User: The target is the bacterial flagellar protein FliJ: MANADPLLLVLKLANDAEEQAALLLKSAQLECQKRLNQLSALNNYRLDYMKQMQSQQGQAISANHYHQFHRFIRQIDDAIIQQHRVVADGEMQKDYRQQHWLEKQKKRKAVELLLASKEKKRQVVEQKREQKMTDEFASQQFFRRHQR

The starting design is a 94-residue minibinder: SAAARRRINELADQITDEAEEFFRLDAIAEELERALAELEAADDDDDDSRRRARRIRRLLRRVERAQDKVLARMQKLKDELERARAEDDDDDDD

The two are predicted to dock like this:
């Protein structure tokens, strides 16, 4: 515990970097879903409105309803085109965040492997020291018995 | 640029919100038109039926005016978005 191993600090920093990258990825995922939901809503509004006008075919439709129908359809078609661009931008940002997060995860895992290797080497050295002390103790017991 | 892209995204969000409002108003108008058609099909000519029909027609006119305002706002947002896109494209011509 009193050992201020520099690799423990590096692991903490790698963990923090991975956590921050994960938060940014989650935020980009939520934004991407929001933009997809908006695109779906625009398509549904257009479809439902077209259905409504088709069911009213042959009825006396006021001039204002006819005018509003064509204005709305034109504007929503333009909005759908632009929303496709907004979705594509969001997917690019999500992909960037995912690659960044994977890079941080890779670095964190590499530091964990270094720490595990270092601890394994320490354990081997300690086991060798313990065996040497056992061998020395047995040797001392033999000499004590044959000296006298 | 990053600022132009943020502005374009904000305008797209606002246009989506206005389209939602237009559809919400349209659903109200459809419901009111259905109610008025039911009153006319029943062919009742009492005072209560006439008062209800007049109220429904007033509400329909209010919805129609609100929808016109939504369309005007959507047009302004579309014009602003096209200008923002043109500015973003011009930044690439340096």
């Amino acid at each position: 515990m009193a050992n201020a191993d520099p690799l423990l600090l590096v692991l903490k920093l790698a963990n923090d970097a991975e956590e921050q990258a994960a938060l940014l990825l989650k935020s980009a995922q939520l934004e991407c879903q929001k933009r997809l939901n908006q695109l779906s809503a625009l398509n549904n509004y257009r479809l439902d409105y077209m259905k409504q006008m088709q069911s009213q075919q042959g009825q006396a439709i006021s001039a204002n309803h006819y005018h509003q129908f064509h204005r709305f359809i034109r504007q929503i078609d333009d909005a759908i085109i632009q929303q496709h661009r907004v979705v594509a931008d969001g997917e690019m940002q999500k992909d960037y965040r995912q690659q960044h997060w994977l890079e941080k995860q890779k670095k964190r895992k590499a530091v964990e492997l270094l720490l595990a290797s270092k601890e394994k080497k320490r354990q081997v050295v300690e086991q060798k020291r313990e065996q040497k002390m056992t061998d020395e103790f047995a040797s001392q017991q033999f000499f004590r018995r044959h000296q006298r | 640029s990053a600022a132009a892209r943020r502005r374009i995204n904000e305008l797209a969000d606002q246009i989506t919100d206005e389209a939602e409002e237009f559809f919400r108003l349209d659903a109200i108008a459809e419901e009111l038109e259905r109610a008025l058609a039911e009153l006319e099909a029943a062919d009742d000519d009492d005072d209560d039926s006439r008062r209800r029909a007049r109220r429904i027609r007033r509400l329909l006119r209010r919805v129609e005016r609100a929808q016109d305002k939504v369309l005007a706002r959507m047009q302004k947002l579309k014009d602003e978005l096209e200008r923002a896109r043109a500015e973003d494209d011009d930044d690439d011509d340096d």

How does it sit?

Expert: All structures and outcomes here are computed, and none is measured. The binder lays two helices along a helical face of FliJ. On the first, D13 pairs with target K34, while T16, A19, F22 and F23 cover a stretch including target L42, Y45, Y49 and F72. The second runs from target N64 to R85, making polar contacts and setting L71 against target F72. This design is our initial reference.

User: Binder F22 rests against target Y49 and F72. What does F22Q do?

Expert: Predicted affinity decreases sharply, and the variant has no reliable modelled pose. A polar amide probably cannot replace a phenyl ring among these aromatic side chains.

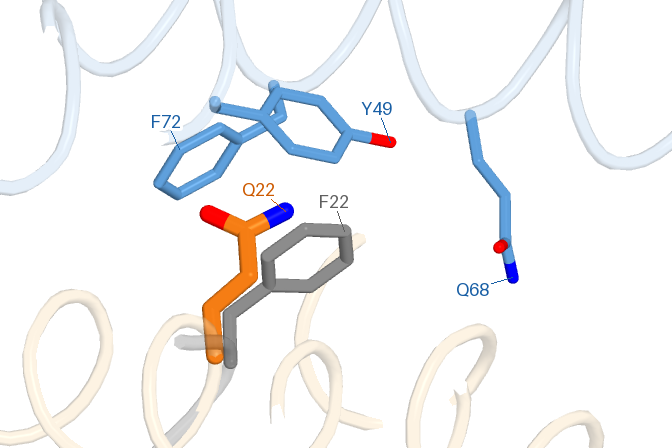
F22Q laid onto the earlier pose near target Y49, Q68 and F72, with the old side chain gray, the new one orange and target residues blue. Here and below, any dashes link polar atoms that lie close in one sampled model; some don't hold up in repeat predictions, and the text doesn't count them.

User: Binder N9 only grazes target R35 and V86. How about N9S?

Expert: It ranks higher and becomes the reference. S9 hydrogen-bonds to target K34, and binder I8 now meets target V86, although binder K78 loses its salt bridge to target D78. The smaller polar side chain may let this end of the helix settle more comfortably.

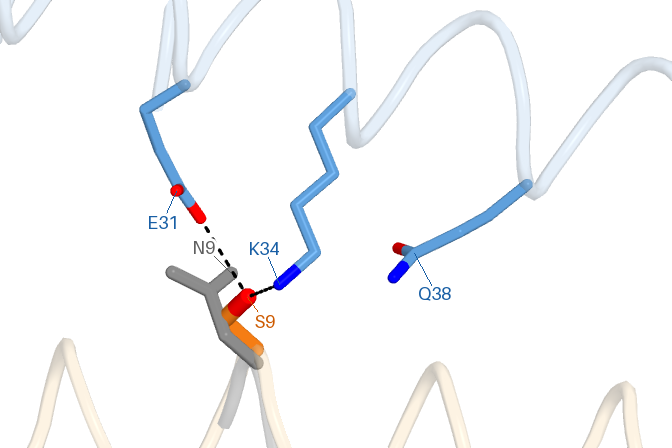
N9S beside target E31, K34 and Q38, with the old binder laid onto the new pose.

User: With S9 in place, what about A12D? The alanine lies lightly against target Q38 and Q83.

Expert: The predicted effect is strongly negative, with no dependable placement of the binder. Aspartate likely brings bulk and charge into a space suited to a methyl group.

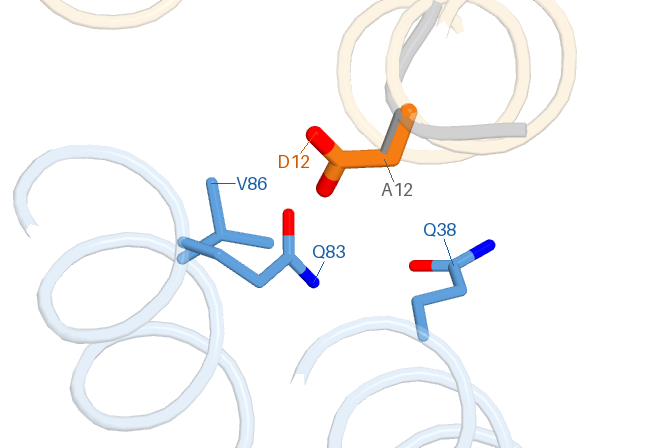
A12D laid onto the earlier pose, near target Q38, Q83 and V86.

User: Binder A19 brushes target L42, Y45, F72 and I76. What happens with A19G?

Expert: It ranks far lower, and its pose is uncertain. Glycine removes a methyl group from a hydrophobic hollow and makes the helix more flexible; either could be responsible.

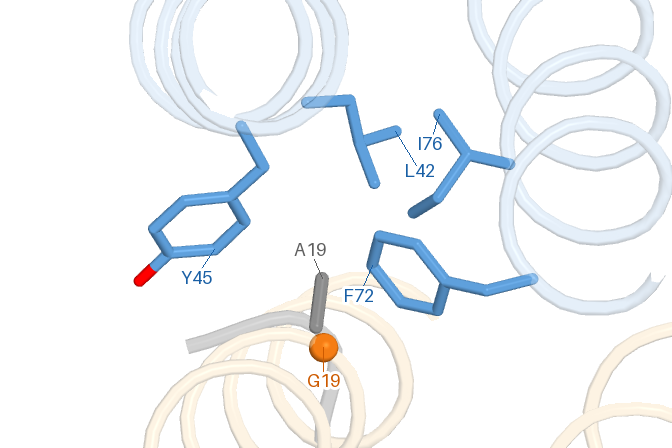
A19G among target L42, Y45, F72 and I76.

User: The binder's Q75 makes only faint contact with the target's own Q75. And Q75H?

Expert: This is predicted to impair binding severely, leaving no trustworthy pose. So faint a contact does not explain the size of the loss.

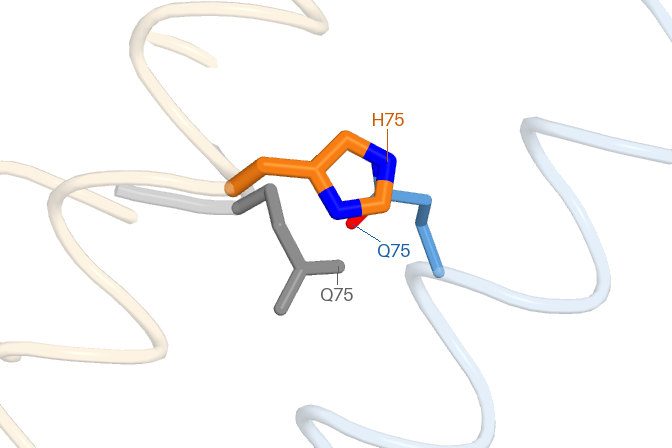
Binder Q75H laid onto the earlier pose, opposite target Q75.

User: Binder E82 lies against target Q82 and hydrogen-bonds to it. How does E82L fare?

Expert: It is predicted to bind much worse. L82 hardly reaches target Q82, and binder T16 loses touch with target Q38 and L42, though the bridge from binder K78 to target D78 returns. Losing the polar link may shift how both helices sit.

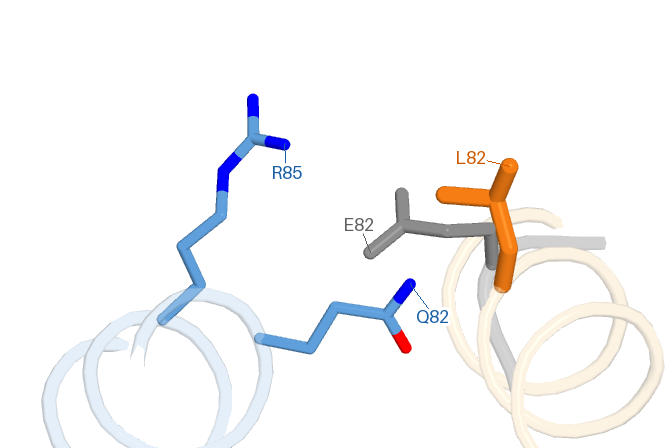
E82L near target Q82 and R85.

User: Near the binder's N-terminus, R5 leans on target Q93. What follows from R5L?

Expert: Predicted affinity decreases steeply, and no clear binding arrangement emerges. A long, charged side chain may suit this polar edge better than leucine, though the old contact says little about why.

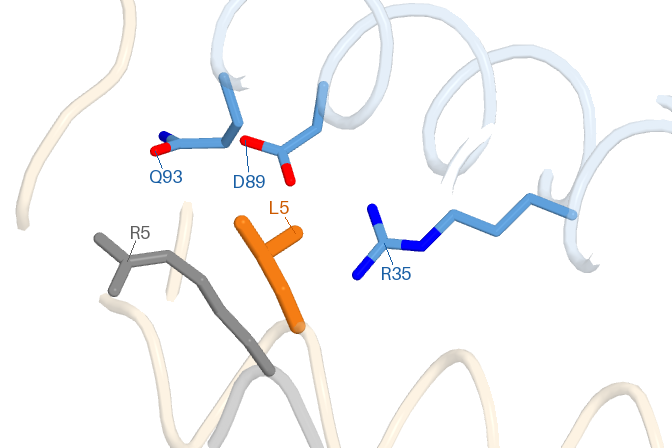
R5L near target R35, D89 and Q93.

User: Binder L71 touches target R71, F72 and Q75, and its backbone hydrogen-bonds to that glutamine. What about L71I?

Expert: The variant ranks far lower and lacks a credible pose. Isoleucine is just as hydrophobic, but it branches next to the backbone, which probably fits this site and the helix less well.

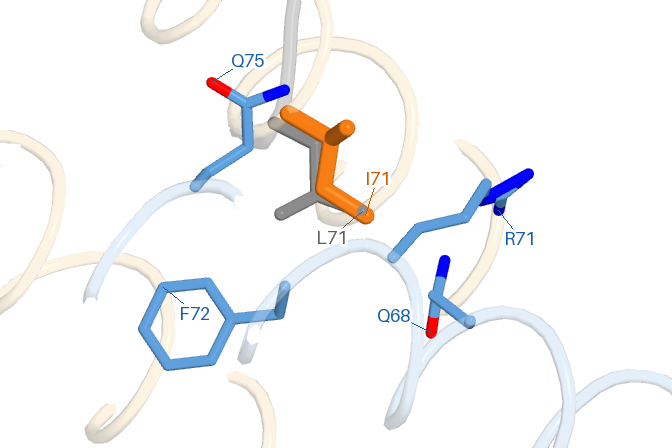
L71I beside target Q68, R71, F72 and Q75.

User: Binder D68 hydrogen-bonds to target Q68 and forms a salt bridge with target R71. What does D68P give?

Expert: A strongly negative predicted effect. P68 still touches target Q68 but makes neither polar link, and binder E64 loses its hydrogen bonds to target N64 and Q68. Proline probably distorts the helix as well as removing the charge.

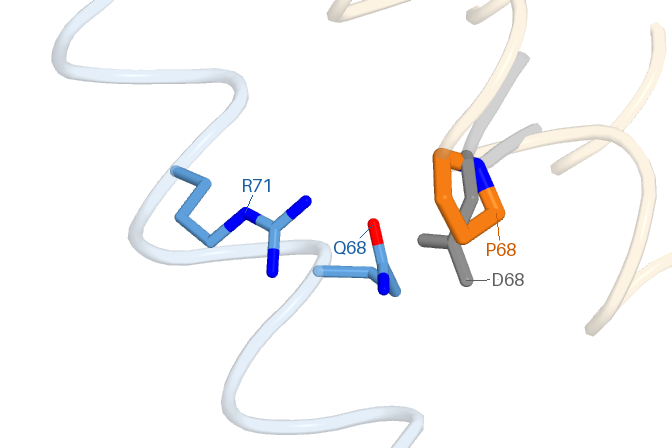
D68P next to target Q68 and R71.

User: And D68Y, replacing that same aspartate?

Expert: It is predicted to bind far worse, with no convincing pose. Tyrosine lacks proline's backbone constraint, so together the variants suggest that the small, acidic side chain itself matters.

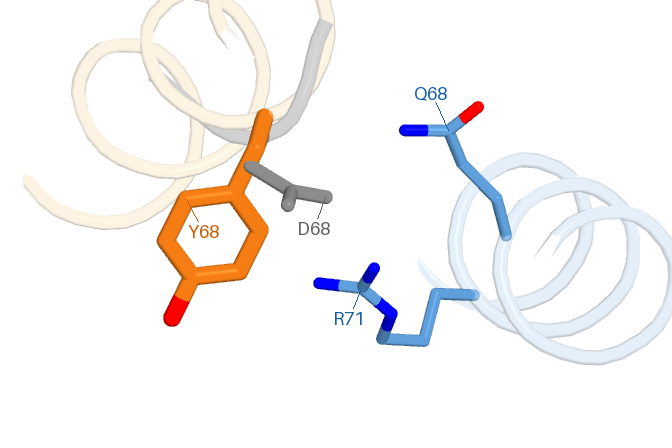
D68Y laid onto the earlier pose, near target Q68 and R71.

User: Binder Q67 sits against target Q68. What is the effect of Q67K?

Expert: Predicted affinity is essentially unchanged, so the reference keeps Q67. K67 adds a hydrogen bond to target Q68, but other links go, including that from binder S9 to target K34. The gains and losses may cancel.

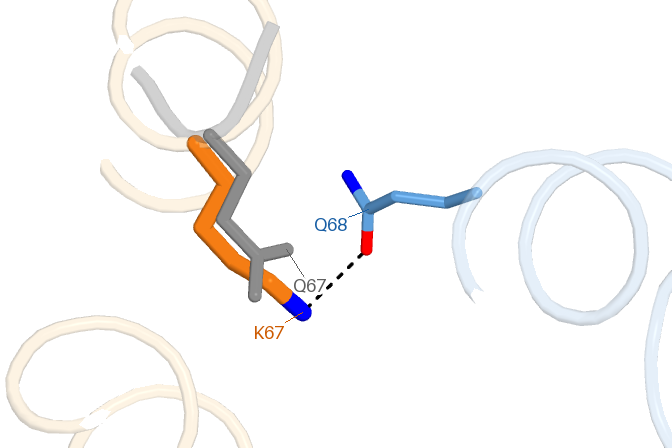
Q67K beside target Q68.

User: Binder E30 hydrogen-bonds to target Q52. How does E30L turn out?

Expert: It is predicted to improve binding, and the reference now carries N9S+E30L. L30 nestles against target Q52, Q56 and H65. Binder D26 also reaches target H65 and binder A12 closes on target Q38, while binder D13 loses its bridge to target K34. Leucine plausibly covers the histidine ring and the glutamines' carbon chains better than a carboxylate does.

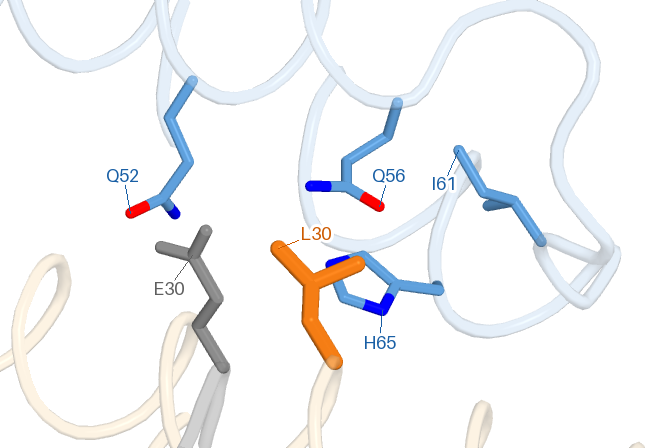
E30L among target Q52, Q56, I61 and H65.

User: Back to binder L71, still against target R71, F72 and Q75. What about L71H?

Expert: It ranks about level, and leucine stays. H71 keeps the contacts with target R71 and F72 and the backbone bond to target Q75, and adds a hydrogen bond to target Q68. Like leucine, histidine branches farther from the backbone than isoleucine, so shape may count for more here than hydrophobicity.

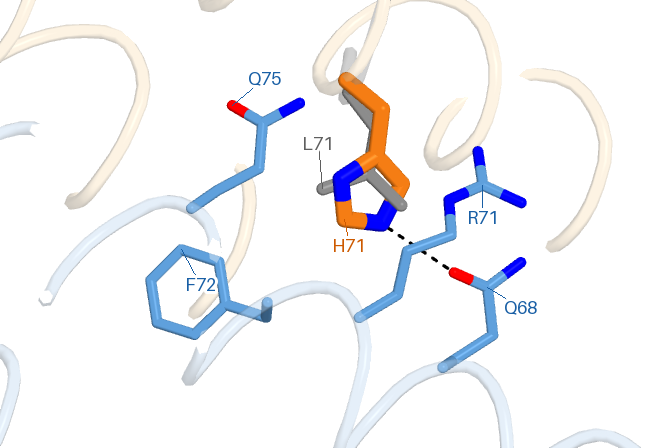
L71H beside target Q68, R71, F72 and Q75.

User: Binder K78 lies along target D78 and A79, hydrogen-bonding to the side chain and backbone of target Q75 and, through its own backbone, to target Q82. What does K78L do?

Expert: Predicted affinity decreases greatly. L78 touches target Q75, D78 and A79, but those hydrogen bonds disappear, and binder S9 and A12 lose their contacts with target Q38. The lysine's amine probably helps hold the binder in register.

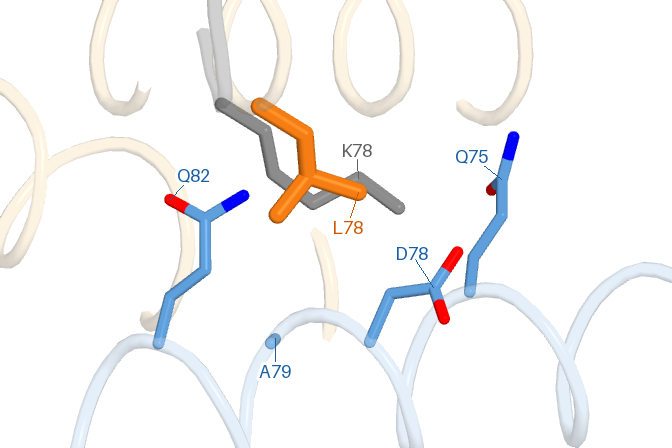
K78L near target Q75, D78, A79 and Q82.

User: Binder F23 contacts target D48, Y49 and Q52. How does F23L compare?

Expert: This variant ranks higher, so F23L joins the reference. L23 tucks against target Y45, Y49 and F72. Binder D13 regains its salt bridge to target K34, and binder T16 its contact with target Q38. The smaller side chain seems to fit into the aromatic cluster, whereas the ring lay toward its polar rim.

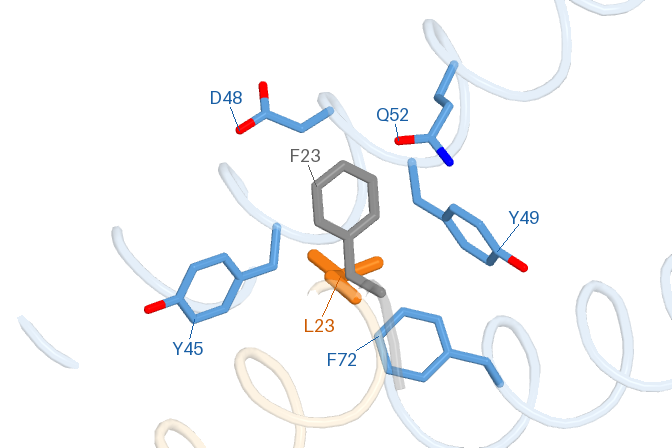
F23L among target Y45, D48, Y49, Q52 and F72.

User: In this reference, binder K78 keeps its hydrogen bonds and also has a salt bridge to target D78. What about K78Y?

Expert: It is predicted to impair binding badly, and the pose is left unresolved. As with leucine, the likely problem is losing a flexible, positively charged side chain, for which tyrosine's hydroxyl appears to be no substitute.

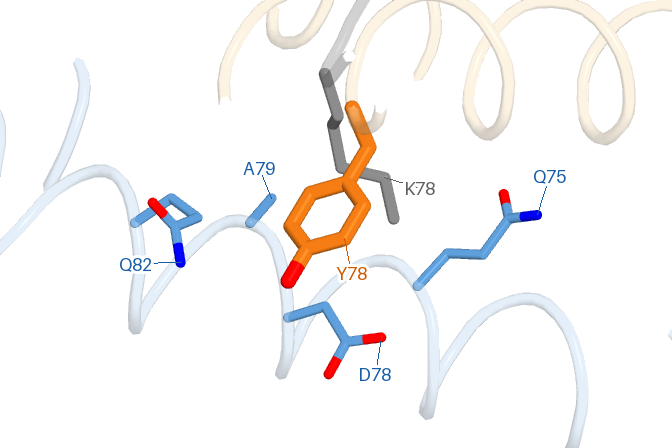
K78Y near target Q75, D78, A79 and Q82.

User: Which design is best overall?

Expert: The one with N9S+F23L+E30L, which ranks far higher than the start and has a confidently predicted interface: SAAARRRISELADQITDEAEEFLRLDAIALELERALAELEAADDDDDDSRRRARRIRRLLRRVERAQDKVLARMQKLKDELERARAEDDDDDDD

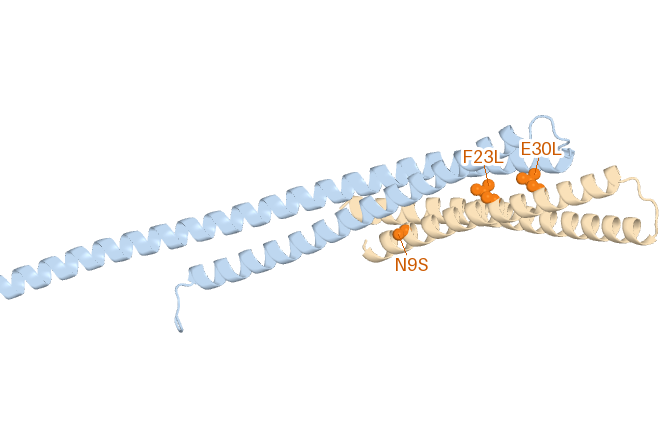
The whole final complex, with the target pale blue, the binder pale orange and side chains that differ from the start as orange spheres.

User: What does this target want from a binder?

Expert: The predictions favor a closely fitted hydrophobic center against target Y45, Y49 and F72: alanine at binder position 19, phenylalanine at 22 and leucine at 23. Leucine at 30 extends the covered surface to target Q56 and H65. Position 71 accepts leucine or histidine, but fares poorly with isoleucine. Toward target K34 and Q38, small residues are favored, with serine at binder position 9 and alanine at 12.

On the second helix, the predictions favor polar partners: binder D68 for target Q68 and R71, binder K78 for target Q75 and D78, and binder E82 for target Q82 and R85. Position 67 takes glutamine or lysine. Binder R5 and Q75 are best retained, though their contacts do not show why.

The changes to avoid, by these predictions, are glycine at 19, glutamine at 22, aspartate at 12, and nonpolar or aromatic replacements for the charged residues at 68, 78 and 82.